Fitting a minibinder to a MarR family regulator

A surface that mixes charged, polar and greasy side chains poses a chemical problem. A binder must cover the nonpolar patches while replacing the water it strips from everything else. Our target, a MarR family winged helix-turn-helix transcriptional regulator from Pseudovibrio, offers such a surface across several helices and loops. The structures here are computed, and every change in binding is a prediction, never a measurement.

Target sequence: MRENHVAGQSLDQQKLKHERLRLWSGLSRASARIEAELRERMRIHFADVTLPRYDVLAALYEEPEGLLMSQLSRSLMVSNGNVTGIVERLVSNGLAERRSRDGDKRTHLVRLTAEGRRSYEIISAHYECWVDELLGCFDGAETEFLNKTLRSIS

Starting binder, 68 residues: MTERQEHQIVAARRLYEVRVLTEEDYRAAVEAARNGDDERVAEILGKYDKDEVLYHGQRAVAIYKMMQ

Folding the sequences together gives this model.
């Protein structure tokens, strides 16, 4: 390819730019469709559990000693006000609890109760199966490639 | 259009895409946002689960901001 570095790269760069926009559109649409389906299955199988509540359960499950509200809001990419509301509902349902740290009564850690941990284990088993089914169009090699490639932009 | 109005529209679009909002309510929320009618936007979204509205909407706005 003669002179591709100068003129051909410019045309190739425009073509690649258009293909990247198509990729973004496809990723965005696929993400929305998958999330819509997971939301619907969650609603059907676990009437009191929504995707945001599940995300909080998952984050707390990984940290048995608890997380600060600020750690949760960053992990979920939502406001502290949103996380506070979700946590209040989990506490009300007996799935989570707040802990005050000594010497700072305004600082609370949130952690799962024993019931919260048991509930997460049941729900996550179904969630994992649903994800596996929804992504069943990808074989192992395709999944590995996508995971590796997508990690570079996350 | 203001930054707030843009964020309202971005949030409403995502909520529709993940099937929280009906098409009718999505269109109404976008129209209200364009008119600067914050109370009407809040009224429409108030029909739905607050945790889901905030979760999907705020995450969509956060991603929008990162993409400039």
């Amino acid at each position: 390819m003669r002179e591709n570095h100068v003129a051909g790269q410019s045309l190739d760069q425009q073509k690649l730019k258009h293909e990247r926009l198509r990729l973004w559109s496809g990723l965005s649409r696929a993400s929305a469709r998958i999330e819509a389906e997971l939301r619907e299955r969650m609603r059907i199988h676990f009437a009191d559990v929504t995707l945001p509540r599940y995300d909080v359960l998952a984050a707390l499950y990984e940290e048995p000693e608890g997380l600060l509200m600020s750690q949760l809001s960053r992990s979920l990419m939502v406001s502290n006000g949103n996380v506070t509301g979700i946590v209040e509902r989990l506490v009300s349902n007996g799935l989570a609890e707040r802990r005050s740290r000594d010497g700072d009564k305004r600082t609370h850690l949130v952690r799962l109760t024993a019931e919260g941990r048991r509930s997460y284990e049941i729900i996550s088993a179904h969630y994992e199966c649903w994800v596996d089914e929804l992504l069943g169009c990808f074989d192992g090699a395709e999944t590995e490639f996508l995971n590796k490639t997508l990690r570079s932009i996350s | 259009m203001t930054e707030r109005q843009e964020h309202q529209i971005v949030a409403a679009r995502r909520l529709y895409e993940v099937r929280v909002l009906t098409e009718e309510d999505y269109r109404a929320a976008v129209e209200a946002a364009r008119n600067g009618d914050d109370e009407r936007v809040a009224e429409i979204l108030g029909k739905y689960d607050k945790d889901e509205v905030l979760y999907h909407g705020q995450r969509a706005v956060a991603i929008y901001k990162m993409m400039q």

The binder meets the target through its first helix, the loop after it, and its fourth helix. Each round mutates the parent sequence, meaning the best design so far.

Round 1 makes R19Y and V20L in the binder's loop. R19 lies against target A36 and hydrogen-bonds through the backbone to target R39, which V20 also touches. Modelled with the target, the variant is seemingly a much weaker binder. No reliable pose emerges. The loop may be crowded, but we cannot say which mutation is responsible.

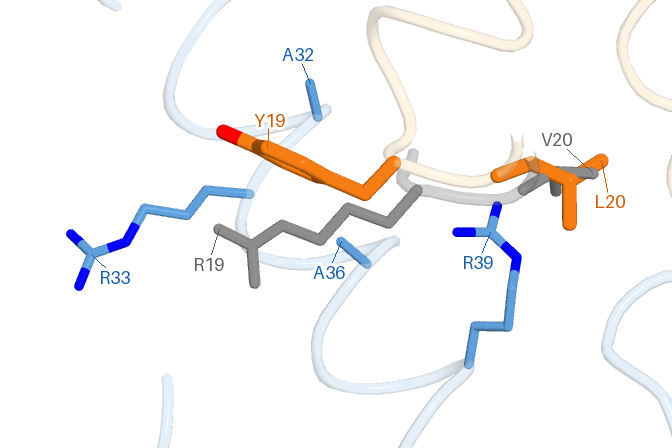
R19Y and V20L near target A36 and R39, with old side chains gray, new ones orange and target residues blue. The close-ups each come from a single predicted structure, whose polar contacts are dashed; the discussion ignores those that don't recur across predictions.

Round 2 tries Y55L in the fourth helix, where the binder's tyrosine rests on target P52 and D55 and hydrogen-bonds to that aspartate. Predicted affinity declines sharply, and the complex cannot be placed with confidence. Leucine has neither a flat ring nor a hydroxyl, and probably one or both are needed.

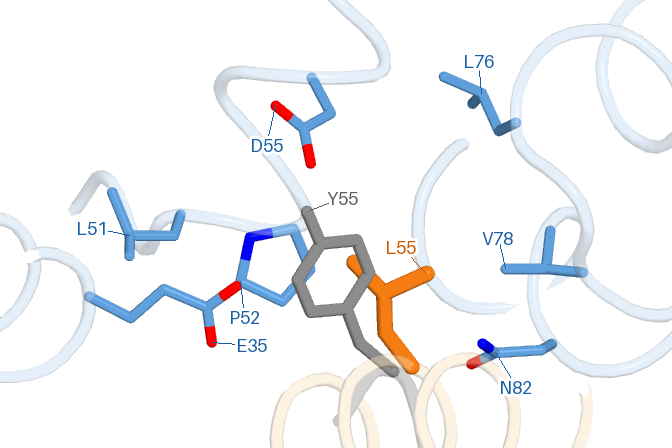
Y55L with target P52, D55 and V78.

Round 3 makes E6R at a first-helix position with no lasting target contact. In the computed complex, the variant binds about as favorably as the parent sequence. Arginine finds no partner either, which likely explains why reversing the charge matters so little. The mutation is not kept.

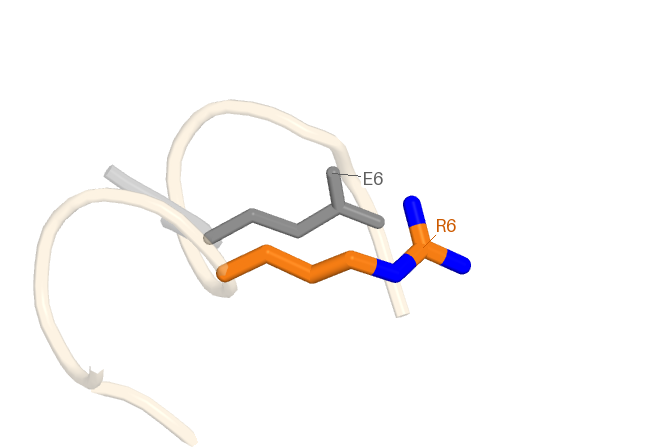
E6R, with no target residue close enough to draw.

Round 4 combines R19G with L54E. Binder R19 touches target A36 and R39, while L54, in the fourth helix, leans on target N82. All told, the variant is predicted to bind more strongly. G19 gives up A36 but keeps the backbone hydrogen bond to R39, E54 adds a hydrogen bond to N82, and binder E17 now meets target A32. A carboxylate plausibly suits the asparagine's amide, and glycine may ease the loop's turn, though their shares cannot be separated. Both mutations enter the parent sequence.

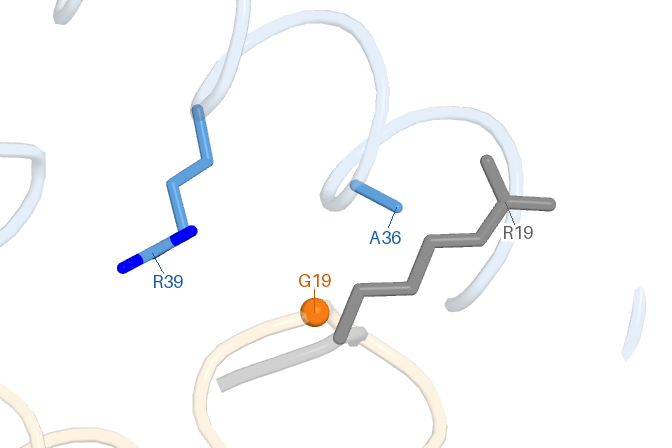
R19G beside target A36 and R39.

Round 5 pairs R14S with A62G. In the first helix, R14 hydrogen-bonds to target S31, covers A32 and forms a salt bridge with E35. In the fourth, A62 only grazes target M77. Predicted target engagement is greatly reduced. Neither new residue holds a contact, and binder H56 and I63 come away from target E35 and M77. Serine is probably too short to replace arginine, and glycine may also loosen the helix.

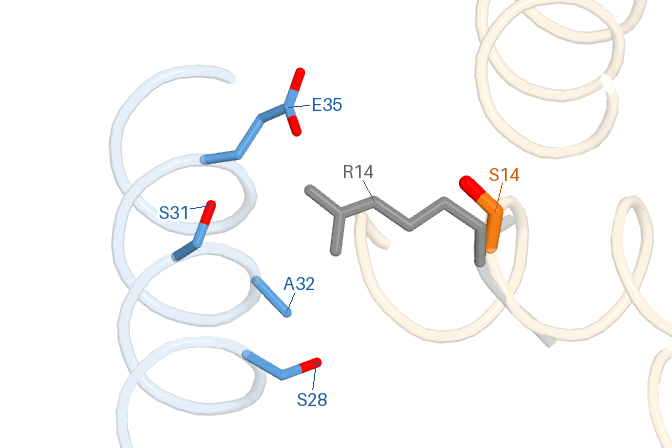
R14S with target S28, S31, A32 and E35.

Round 6 makes D51A and Q58A in the fourth helix. Binder D51 forms salt bridges with target R53 and R89 and touches I86. Binder Q58 lies on target V78 and hydrogen-bonds to both the backbone and side chain of S79. The pair makes predicted binding much weaker. A51 touches target P52 and I86, and A58 merely brushes M77. Binder E54 picks up bonds to S79, but R59 loses target L76 and V78. Methyl groups presumably cannot replace the lost polar anchors, though neither loss is tested alone here.

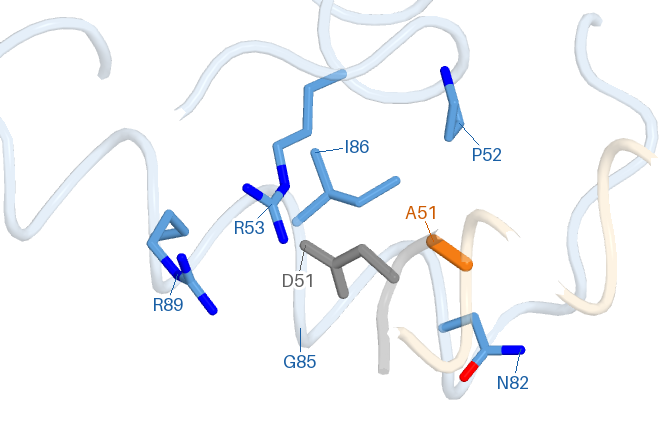
D51A among target P52, R53, I86 and R89.

Round 7 tries E17D, where the first-helix glutamate rests on target A32. This variant is seemingly a weaker binder in the model. Aspartate only skims target A32 and A36. Since the charge is unchanged, the cost likely comes from shorter reach or from aspartate's poorer fit in helices.

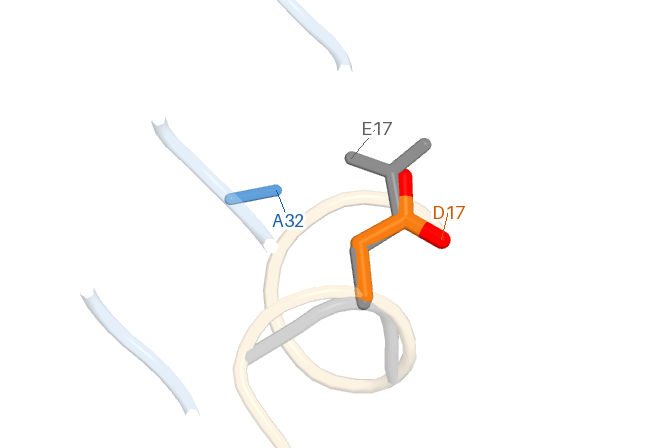
E17D next to target A32.

Round 8 makes A62V and I63E in the fourth helix, where A62 grazes target M77 and I63 sits against it. Computed affinity declines. V62 comes no closer to real packing, E63 has no stable contact, and binder R59 also loses M77. A charge may be unwelcome beside methionine, or the branched valine may strain the helix.

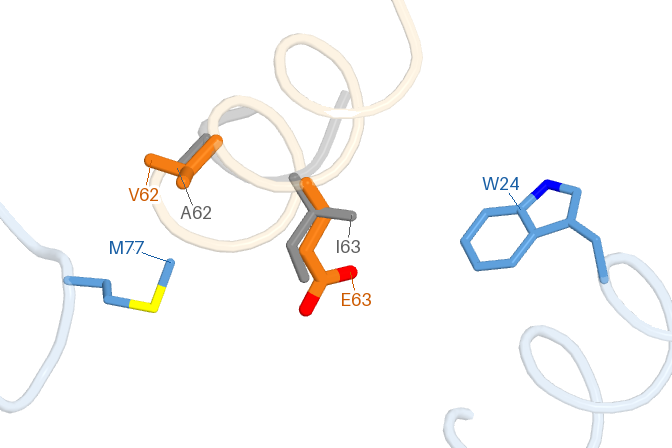
A62V and I63E near target W24 and M77.

Round 9 makes Q58N, shortening the binder residue that touches target V78 and hydrogen-bonds to S79. In the modelled complex, it binds less favorably than the parent sequence. N58 keeps none of those contacts, and binder H56 and I63 lose their partners too. The amide is still there, so the missing methylene probably leaves it short of the target's loop.

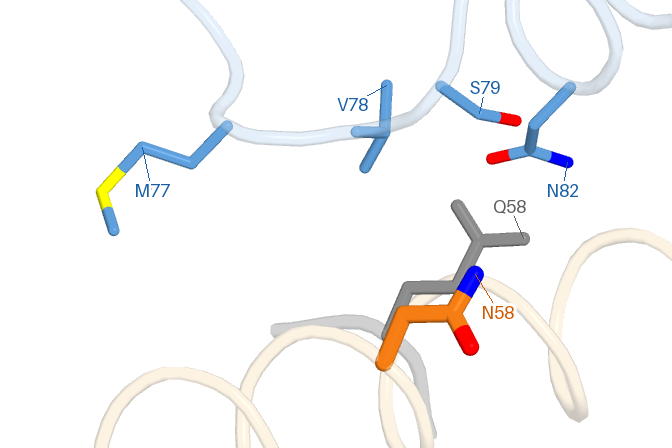
Q58N facing target V78 and S79.

Round 10 combines V18I and Y55W. Binder V18, in the first helix, touches target E35, and Y55 holds target P52 and D55. Overall, the variant is expected to bind far more weakly. I18 adds target A32, and W55 spreads onto V78 and I86 but loses the hydrogen bond to D55. Binder R59 pairs with that aspartate instead, while E54, Q58 and R59 each lose some packing. Extra contact does not guarantee a better fit. As with leucine, the missing hydroxyl may matter, although I18 could contribute.

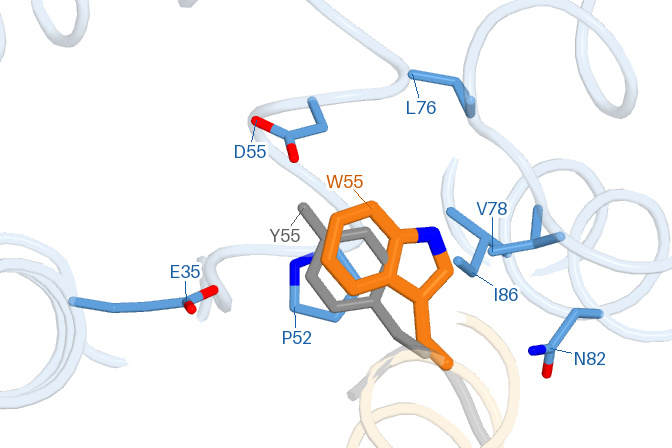
Y55W with target P52, D55, V78 and I86.

Round 11 makes R14W and E52M. Binder R14 engages target S31, A32 and E35. Binder E52, in the fourth helix, lies against target R39, T50 and P52 and forms a salt bridge with R39. Modelled engagement falls far below that of the parent sequence, with no trustworthy pose. Neither replacement is charged, so lost charge pairing is a reasonable suspect.

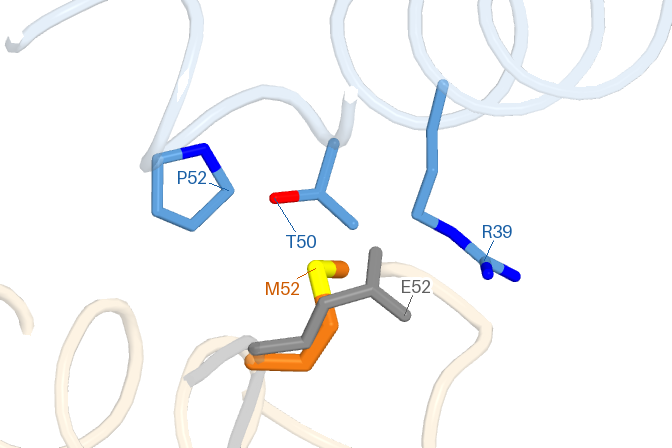
E52M near target R39, T50 and P52.

Round 12 tries V18L with E52F, changing the binder's contact with target E35 and its salt bridge to R39. These mutations make predicted binding much weaker, and the binder's position is left uncertain. Phenylalanine cannot balance the arginine's charge, though leucine may fit poorly as well.

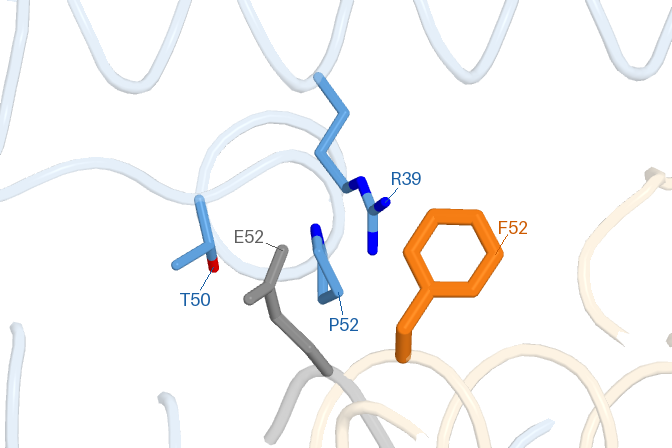
E52F near target R39, T50 and P52.

Round 13 makes G19Y alone, at the loop residue that hydrogen-bonds through the backbone to target R39. The modelled variant appears to be a far weaker binder. Yet Y19 keeps that bond and touches target A36, and binder R59 gains salt bridges to target E35 and D55. The contacts do not explain the result. Perhaps the loop prefers a shape that glycine adopts more easily.

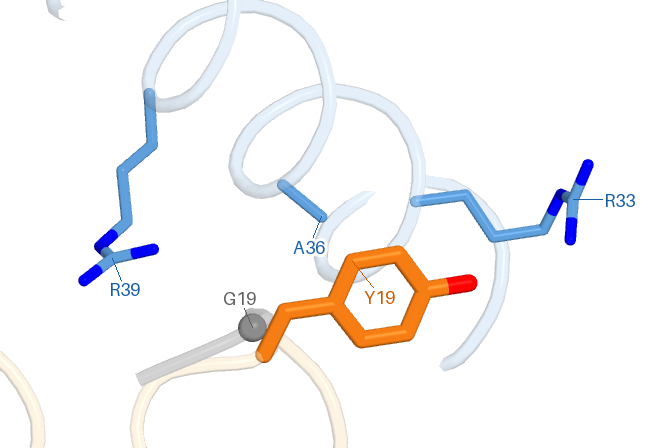
G19Y with target R33, A36 and R39.

Round 14 pairs E52S with R59K. Binder E52 is the partner of target R39, and R59, further along the same helix, hydrogen-bonds to the backbone of target L76 and lies across M77 and V78. Predicted affinity drops steeply, and no dependable complex results. Serine lacks glutamate's charge and reach, while lysine keeps a positive charge but lacks arginine's broad, flat end. Either could matter.

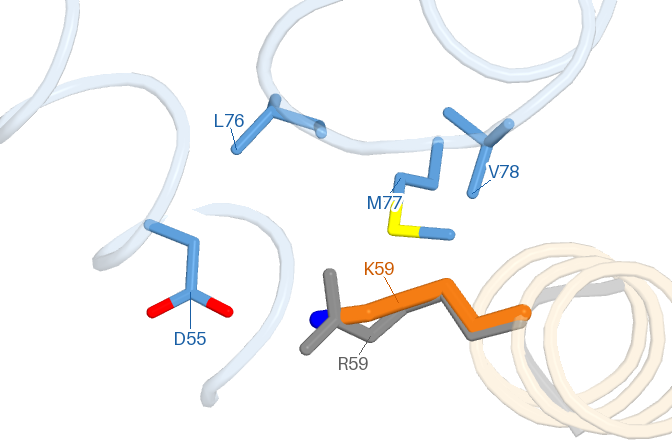
R59K near target L76, M77 and V78.

Round 15 makes V20A and E52R, at binder positions that both touch target R39. By computation, the variant binds far less favorably than the parent sequence, and its placement is unresolved. Arginine facing arginine likely brings repulsion, and alanine offers less surface than valine.

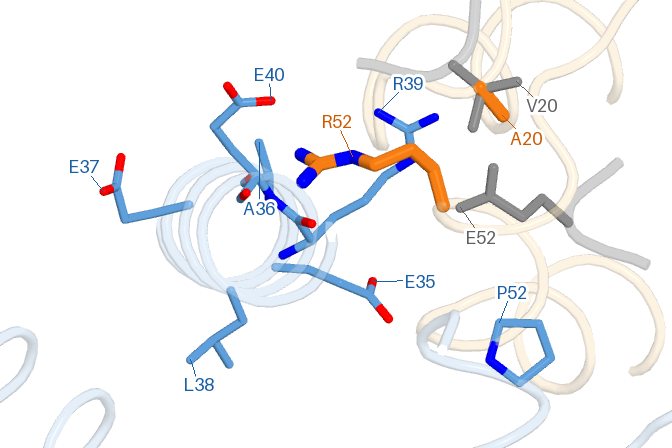
V20A and E52R laid onto the parent's pose, near target R39 and P52.

Round 16 combines G19W and Q58F. Binder G19 has its backbone bond to target R39, and Q58 grips target V78 and S79. On balance, the variant is predicted to bind much more weakly. W19 keeps its bond and spreads over target A36, E37 and E40. F58 touches V78 and S79 without hydrogen bonding, and binder R59 and I63 lose contacts in the L76 and M77 region. Both changes echo earlier ones, suggesting that aromatic bulk replaces neither glycine nor glutamine's amide.

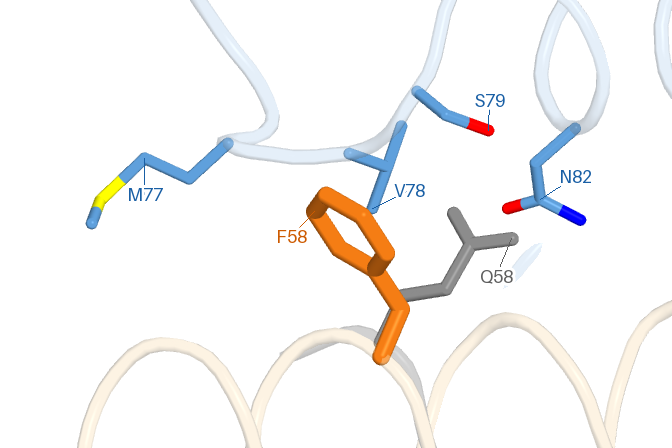
Q58F beside target M77, V78 and S79.

Round 17 tries I63T, where the fourth-helix isoleucine rests on target M77. Predicted engagement improves over the parent sequence. T63 packs against target W24 instead. A smaller, uncharged side chain may let this end of the helix settle against the tryptophan. The mutation is kept.

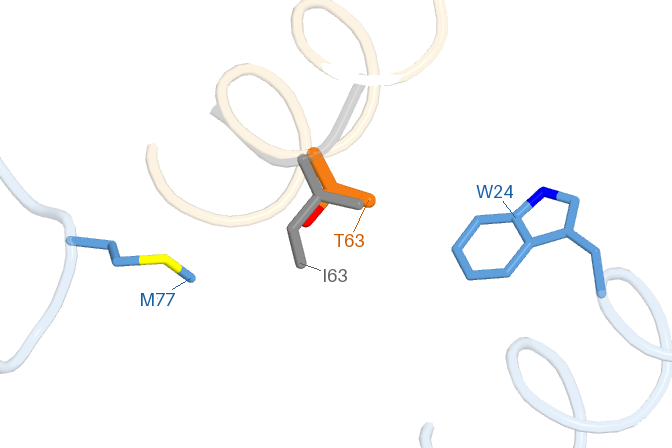
I63T with target W24 and M77.

The best design therefore carries R19G, L54E and I63T. It is predicted to bind far better than the starting design, with a confidently modelled interface.

Final sequence: MTERQEHQIVAARRLYEVGVLTEEDYRAAVEAARNGDDERVAEILGKYDKDEVEYHGQRAVATYKMMQ

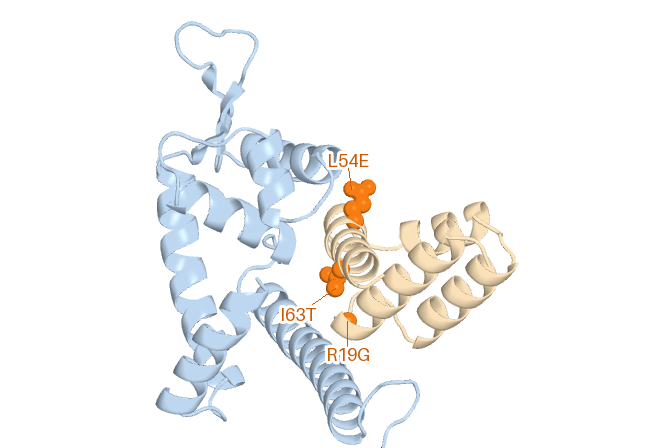
The final complex, with the target pale blue, the binder pale orange and side chains that differ from the start as orange spheres.

What does this target want? The predictions favor matched charges, with binder R14 against target E35, D51 against R53 and R89, and E52 against R39, although these positions were only changed alongside others. They also favor hydrogen-bonding groups of the right length: binder Y55 for target D55, Q58 for S79, E54 for N82, and R59 for the L76 backbone. Around these anchors, the preferred binder has glutamate at 17 reaching target A32, valines at 18 and 20 for modest packing, glycine at 19, and threonine at 63 against target W24. The predictions argue against shortening residues 17 or 58, placing aromatic rings at 19, removing the negative charge at 52, and trading polar anchors for greasy bulk.